The target is the small subunit of acetolactate synthase from Bacillota.

Target sequence: MEKGRSLFRELLLVKVACDKTNRAAIREIVDIYRGKIISLSKTCMIVELTGASEKIDGFLDMLSCYDVLEVCRTGVTGISRDANTEVEDEE

Starting nanobody, numbered sequentially along the chain: QVQLQESGGGLVQPGGSLRLSCAASGFTFSILFERWYRQAPGEEREFVAFIRIRSGKTNYADSVKGRFTISRDNGKNTLYLQMNSLKPEDTAVYFCVANAQGSPASWGQGTQVTVSS

The predicted pose of the binder on its target:
Amino acid sequence: MEKGRSLFRELLLVKVACDKTNRAAIREIVDIYRGKIISLSKTCMIVELTGASEKIDGFLDMLSCYDVLEVCRTGVTGISRDANTEVEDEE
Amino acid sequence: QVQLQESGGGLVQPGGSLRLSCAASGFTFSILFERWYRQAPGEEREFVAFIRIRSGKTNYADSVKGRFTISRDNGKNTLYLQMNSLKPEDTAVYFCVANAQGSPASWGQGTQVTVSS
Repeated sequence: MEKGRSLFRELLLVKVACDKTNRAAIREIVDIYRGKIISLSKTCMIVELTGASEKIDGFLDMLSCYDVLEVCRTGVTGISRDANTEVEDEE
Repeated sequence: QVQLQESGGGLVQPGGSLRLSCAASGFTFSILFERWYRQAPGEEREFVAFIRIRSGKTNYADSVKGRFTISRDNGKNTLYLQMNSLKPEDTAVYFCVANAQGSPASWGQGTQVTVSS
């Protein structure tokens, strides 16, 4: 499946330690990448993110200085593009 | 499971250099990224450096940028931290950390680095 003729997406689940000193900063990164906080406690946050592998990689790079407790990535799934796209792709 | 073993710590004078190693064993093919952390007595542990295994992309804490270099020999599954221009403030136990797919982070036992005249 050629990259230019297909759309590829991947799901990430990541658990990150947090506290009152860094929770807002982590949330800002999540919001910038348009992720979802699917679980939140006083001590950790679980984030769901979908997108191209490059988006997933960039998100994890932004989390590099935080205490990432667990990571699970599905790997990519792909579907062929239509030749006449009416709406621009979403990242 | 991934097991991590640090080595290379020791006593060094200010301005000196030291290279830490972290050998990974077990299901190492699943490691996505690795980091170095450090913890000084009475303090919380702090991030030092990060490397993403596939691309080699790195990131550093501001306090060590330009002085420390993280690298990895993927053939040996060994993580390194080259520490140059060491300061007394760098004194800490240094830990390597591996994040493997679908598993909690694995931590080494730590290696002591002491910078004193």

All structures and effects described here come from computational prediction, not measurement, and real binding may differ.

The mutation R52->L, in the binder's CDR2, is predicted to strengthen binding. Arginine forms a salt bridge with target D61 and both packs against target D57 and hydrogen-bonds to its backbone. Leucine gives up the polar contacts but rests against D57 and target L60, suggesting that nonpolar packing on this helix is worth more than the charge pair. Binder L32 loses contact with target R73, and binder Y37 loses its hydrogen bond to the target Y66 backbone. This variant becomes the incumbent, the best design so far.

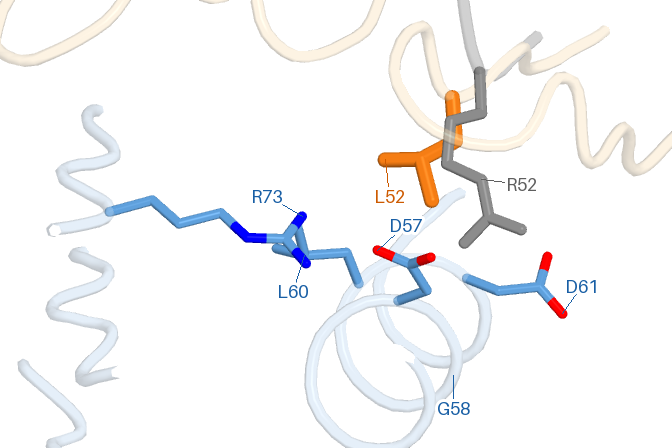
R52->L near target D57, L60 and D61, with the old side chain in gray, the new one in orange and target residues in blue. The close-ups each come from a single predicted structure, whose polar contacts are dashed; the text follows the consensus of the predictions, so the two can differ.

With Q101->H in CDR3, predicted binding is essentially unchanged. Like glutamine, histidine lies against target C72 and R73 and hydrogen-bonds to the R73 backbone. The ring appears to do the same job as the amide, and the incumbent stays.

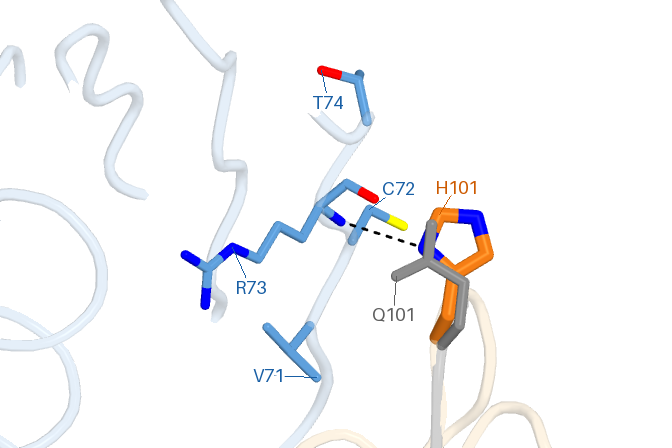
Q101->H beside target V71, C72 and R73.

F33->Y in CDR1 brings a large predicted loss. Phenylalanine covers a hydrophobic patch formed by target L60, V68 and V71, whereas tyrosine touches only V68. Binder L52 also loses L60, which binder F50 picks up. The added hydroxyl is probably hard to accommodate among these nonpolar side chains, and F33 is retained.

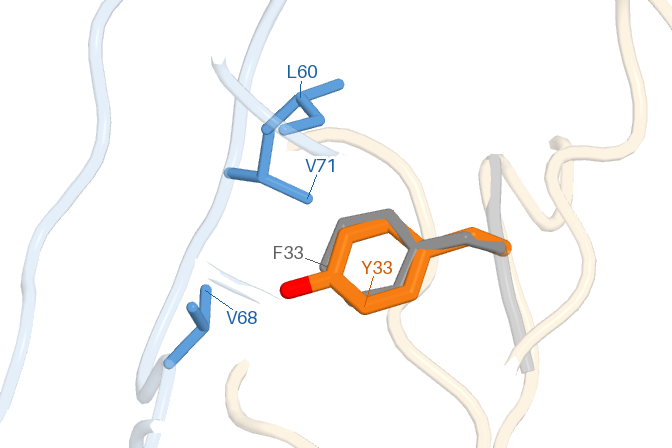
F33->Y with target L60, V68 and V71.

P104->I in CDR3 leaves computed binding about level. Both proline and isoleucine only graze target L69 and E70, so the new hydrophobic side chain has little to engage. Proline stays.

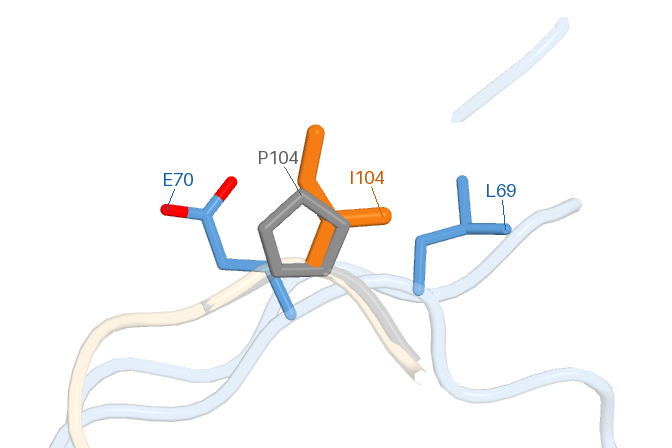
P104->I next to target L69 and E70.

Q101->E is predicted to weaken binding and is set aside. Glutamate keeps the packing on target C72 and R73 and the hydrogen bond to the R73 backbone. Elsewhere, binder Y37 regains its bond to target Y66, and binder R54 pairs with target E10. These contacts do not explain the loss. One possibility is that the carboxylate pays to shed water without forming a salt bridge of its own.

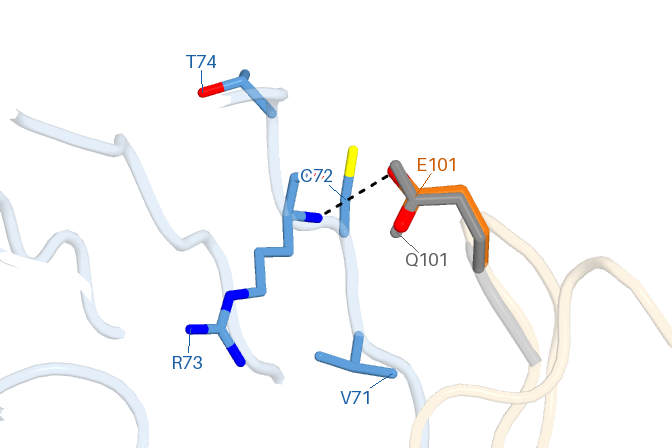
Q101->E alongside target C72, R73 and T74.

Computed binding goes down with L32->Y in CDR1. Leucine touches target V71, and tyrosine extends that contact to target R73. The wider reach brings no benefit, perhaps because the ring fits this spot less comfortably, and L32 remains.

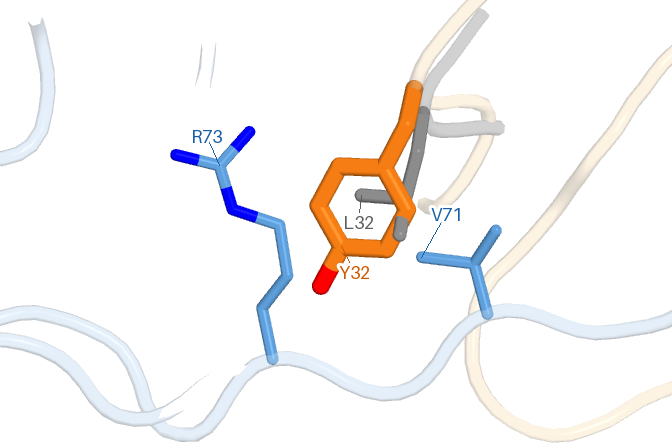
L32->Y with target V71 and R73.

R35->Y, also in CDR1, sharply reduces predicted binding. Arginine hydrogen-bonds to the backbone of target Y66 and V68, a task suited to its long reach and its guanidinium donors. With tyrosine, the nanobody cannot be placed reliably on the target, so the new contacts are unknown. The incumbent stands.

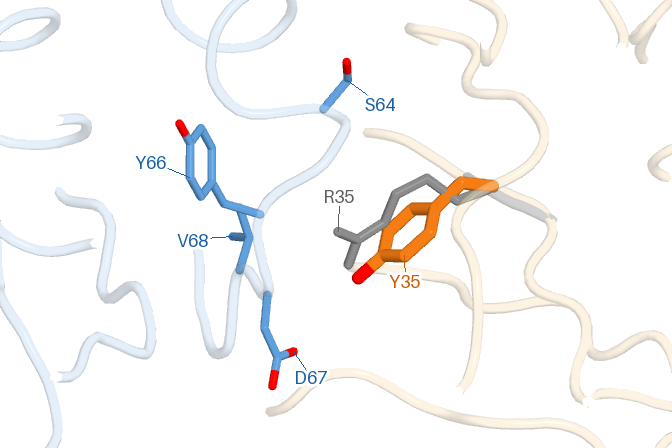
R35->Y overlaid on the incumbent's pose, near target Y66, D67 and V68.

The double mutation F33->L/N59->L gives a large predicted loss and is discarded. In the incumbent, F33 covers target L60, V68 and V71, while N59 in CDR2 hydrogen-bonds to target D61 and S64. The variant yields no trustworthy binding geometry. Leucine offers less surface than phenylalanine and lacks asparagine's hydrogen-bonding groups, so either change could be responsible.

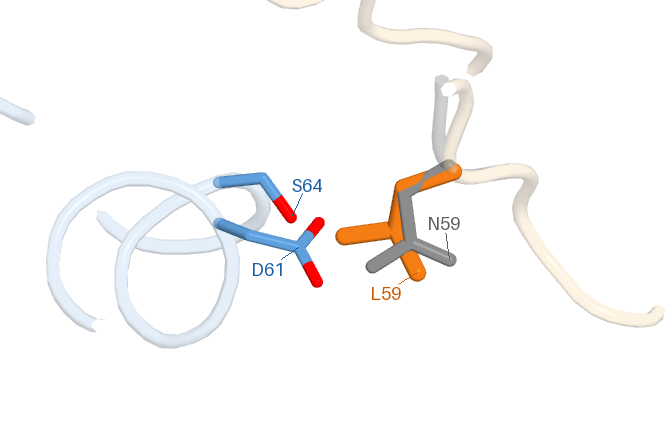
N59->L overlaid on the incumbent's pose, near target D61 and S64.

R35->L is predicted to weaken binding greatly. Arginine's hydrogen bonds to the backbone of target Y66 and V68 disappear, and leucine merely brushes target S64. Binder Y37 bonds to Y66 and binder F50 reaches target L60, but these additions do not compensate. A short nonpolar side chain appears unable to secure this loop, so R35 is kept.

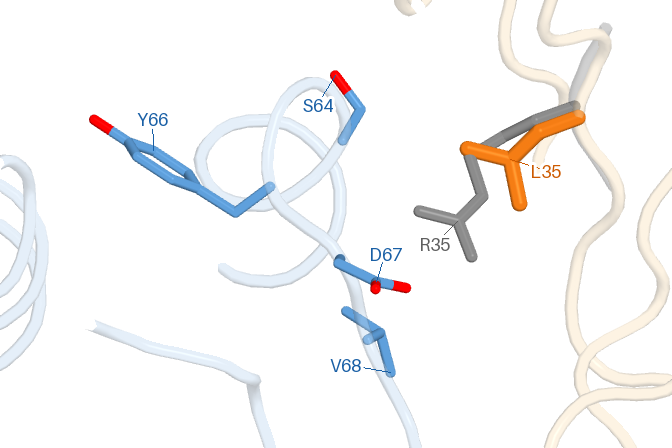
R35->L beside target S64, Y66 and V68.

Predicted binding is reduced by F33->M/F50->W. Of the target residues that phenylalanine covers, methionine keeps only V71. In CDR2, F50 lies on target D61 and S64, whereas tryptophan lies on L60, L63 and S64. Binder R35 loses its bond to target Y66, binder L32 reaches target R73, and binder R54 trades its salt bridge with target D57 for contacts with E10 and S53. Neither mutation can be singled out in this rearrangement, and neither is kept.

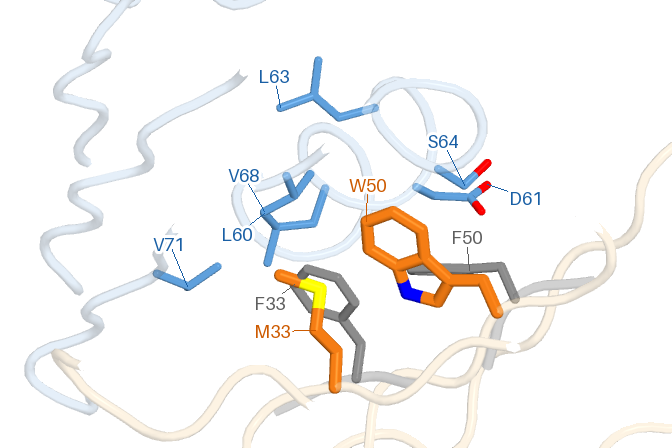
F33->M/F50->W with target L60, D61, L63, S64, V68 and V71.

For L32->Y/Q101->Y, computed binding goes down steeply. The incumbent's L32 touches target V71, and its Q101 engages target C72 and R73, but the variant's orientation is too uncertain to assign contacts. Since L32->Y is already unfavorable alone, the loss cannot simply be charged to position 101. Both original residues stay.

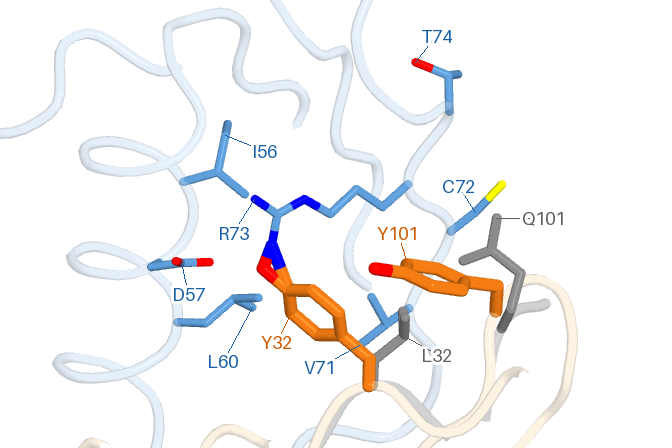
L32->Y/Q101->Y with target L60, V71, C72 and R73.

L32->M/R54->Y produces a predicted loss. Methionine adds target R73 to leucine's contact with V71. In CDR2, R54 packs on target S53 and forms a salt bridge with target D57, although it also lies near the like charge of R73. Tyrosine makes no lasting contact. Losing the salt bridge may outweigh relief of that repulsion, even with binder Y37 and F50 gaining contacts, but methionine's share is unknown. The pair is dropped.

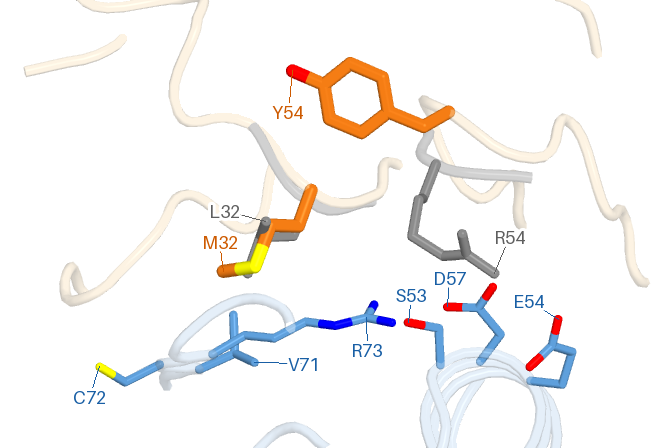
L32->M/R54->Y near target S53, D57, V71 and R73.

Predicted binding is improved by Q101->N. The shorter amide preserves the hydrogen bond to the target R73 backbone while giving up glutamine's packing on C72 and R73. Binder P104 now packs on target E70, and binder Y37 again bonds to the target Y66 backbone. A shorter side chain may let CDR3 settle more favorably against the target strand. This variant becomes the incumbent.

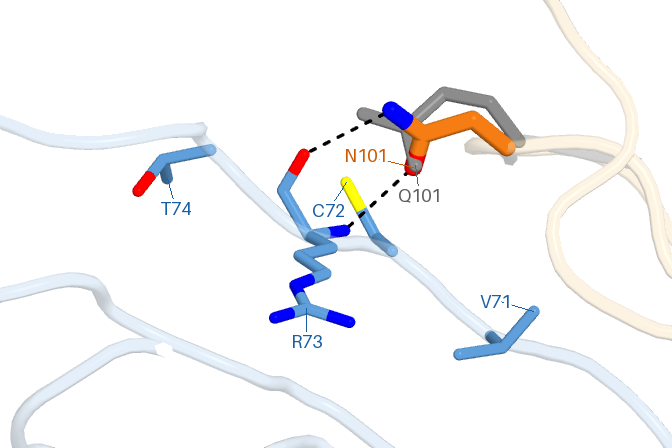
Q101->N beside target V71, C72 and R73.

G102->S in CDR3 makes no appreciable difference to computed binding. Glycine and serine form the same main-chain hydrogen bond with target V71, an interaction that needs no side chain. The incumbent keeps its glycine.

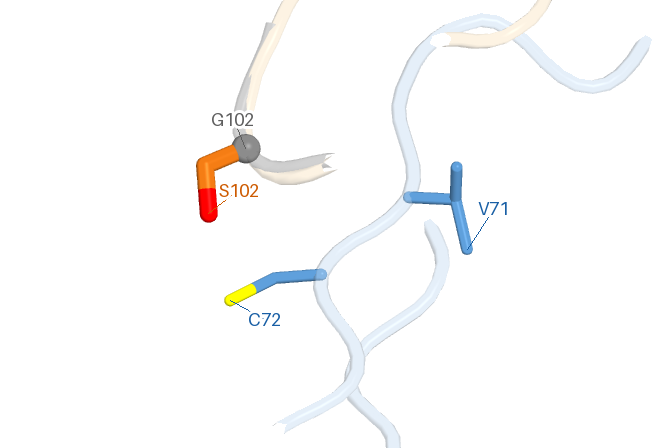
G102->S next to target V71 and C72.

G102->S/A105->Y, both in CDR3, gives a predicted gain. Serine keeps the main-chain bond to target V71, and tyrosine keeps alanine's main-chain bond to target L69. Tyrosine also spreads over target D67, V68 and L69 and hydrogen-bonds to D67, while binder Y37 loses its bond to target Y66. Because G102->S alone is neutral, the gain probably comes from tyrosine, whose ring and hydroxyl suit a partly nonpolar, partly acidic surface. Both mutations enter the new incumbent.

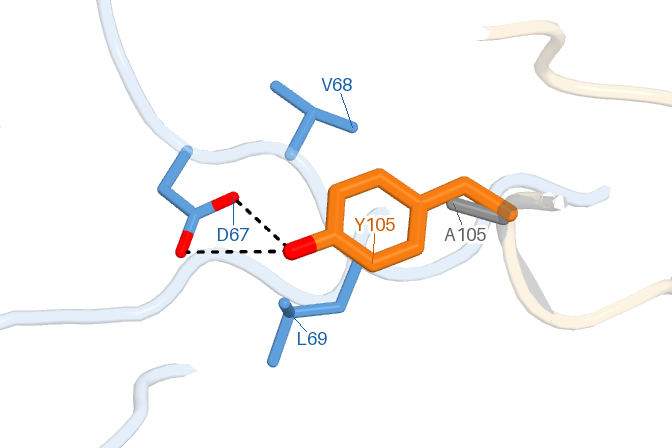
A105->Y with target D67, V68 and L69.

With F50->Q/R54->K in CDR2, predicted binding falls sharply. In the incumbent, F50 rests on target D61 and S64, and R54 lies against target S53 and D57, forming a salt bridge with the latter. No dependable arrangement emerges for the variant. Glutamine removes an aromatic surface, and lysine keeps the charge but changes its geometry. Their effects cannot be separated, and the incumbent stays.

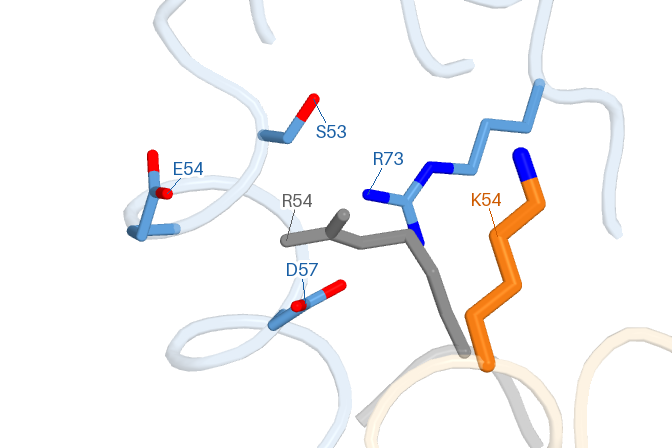
R54->K overlaid on the incumbent's pose, near target S53, D57 and R73.

R35->M causes a large predicted loss and leaves the nanobody's placement unresolved. Methionine is long and flexible but cannot replace arginine's hydrogen bonds to the backbone of target Y66 and V68. Together with the tyrosine and leucine results, this suggests that the guanidinium group itself matters. R35 remains.

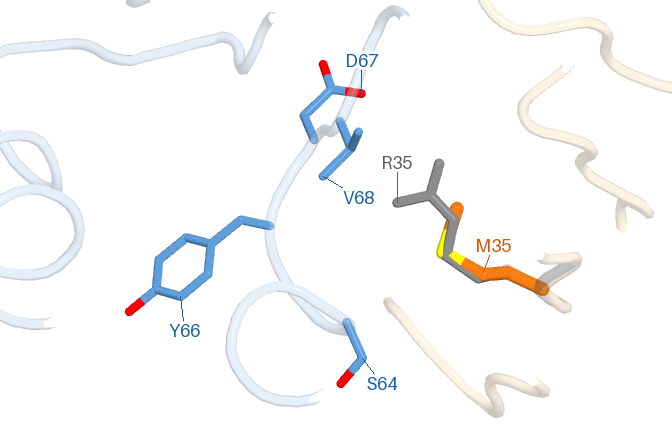
R35->M overlaid on the incumbent's pose, near target Y66, D67 and V68.

L32->Y, now made in the incumbent carrying N101, S102 and Y105, is predicted to weaken binding greatly. Tyrosine keeps leucine's contact with target V71, adds packing on target R73 and hydrogen-bonds to the R73 backbone. The contacts alone do not account for the loss. Binder N101 bonds to the same residue, so crowding is possible. Leucine is retained.

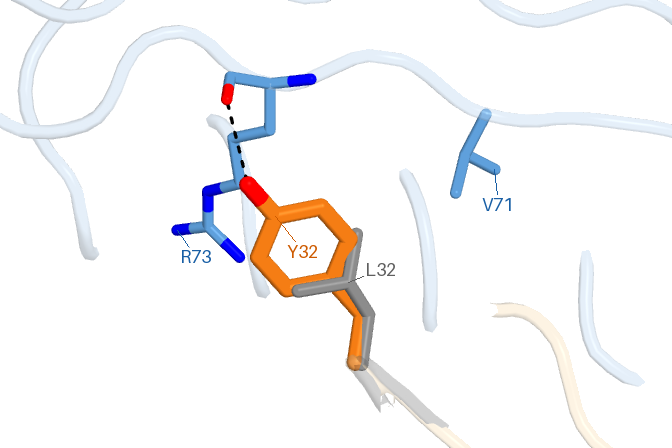
L32->Y beside target V71 and R73.

The best design overall carries R52->L/Q101->N/G102->S/A105->Y. Its computed binding is far better than that of the starting nanobody, and its interface is predicted with confidence.

Final sequence: QVQLQESGGGLVQPGGSLRLSCAASGFTFSILFERWYRQAPGEEREFVAFILIRSGKTNYADSVKGRFTISRDNGKNTLYLQMNSLKPEDTAVYFCVANANSSPYSWGQGTQVTVSS

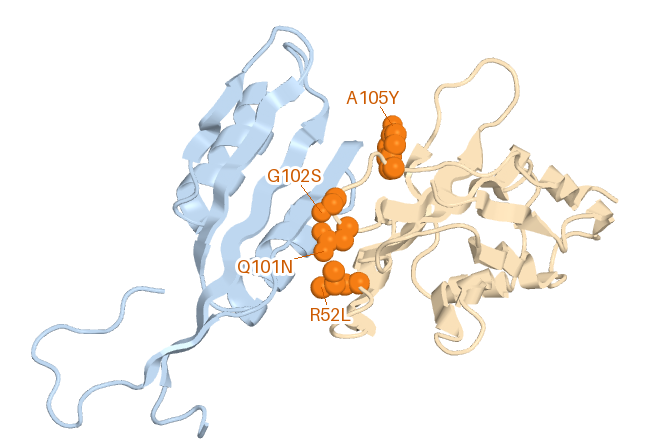
The final complex, with the target in pale blue, the binder in pale orange and side chains that differ from the start as orange spheres.

The predictions favor a binder that combines hydrophobic packing with hydrogen bonds to the target's exposed backbone. The patch of target L60, V68 and V71 is best served by phenylalanine at binder position 33, flanked by leucines at 32 and 52. The backbone of target Y66 and V68 calls for arginine at binder position 35. Along the target helix, the favored design keeps F47 and F50 for packing, R54 and K57 for salt bridges to target D57 and D61, and N59 for a hydrogen bond to target S64, although these positions are either untested or changed only in pairs.

In CDR3, the predictions favor main-chain bonds from positions 102 and 105 to target V71 and L69, a short neutral amide at 101 for the target R73 backbone, and tyrosine at 105 to cover target D67 through L69. Serine at 102 and isoleucine at 104 are tolerated without clear benefit. The changes to avoid are replacing R35, putting tyrosine at 32 or 33, and placing glutamate at 101, even where such a mutation adds contacts.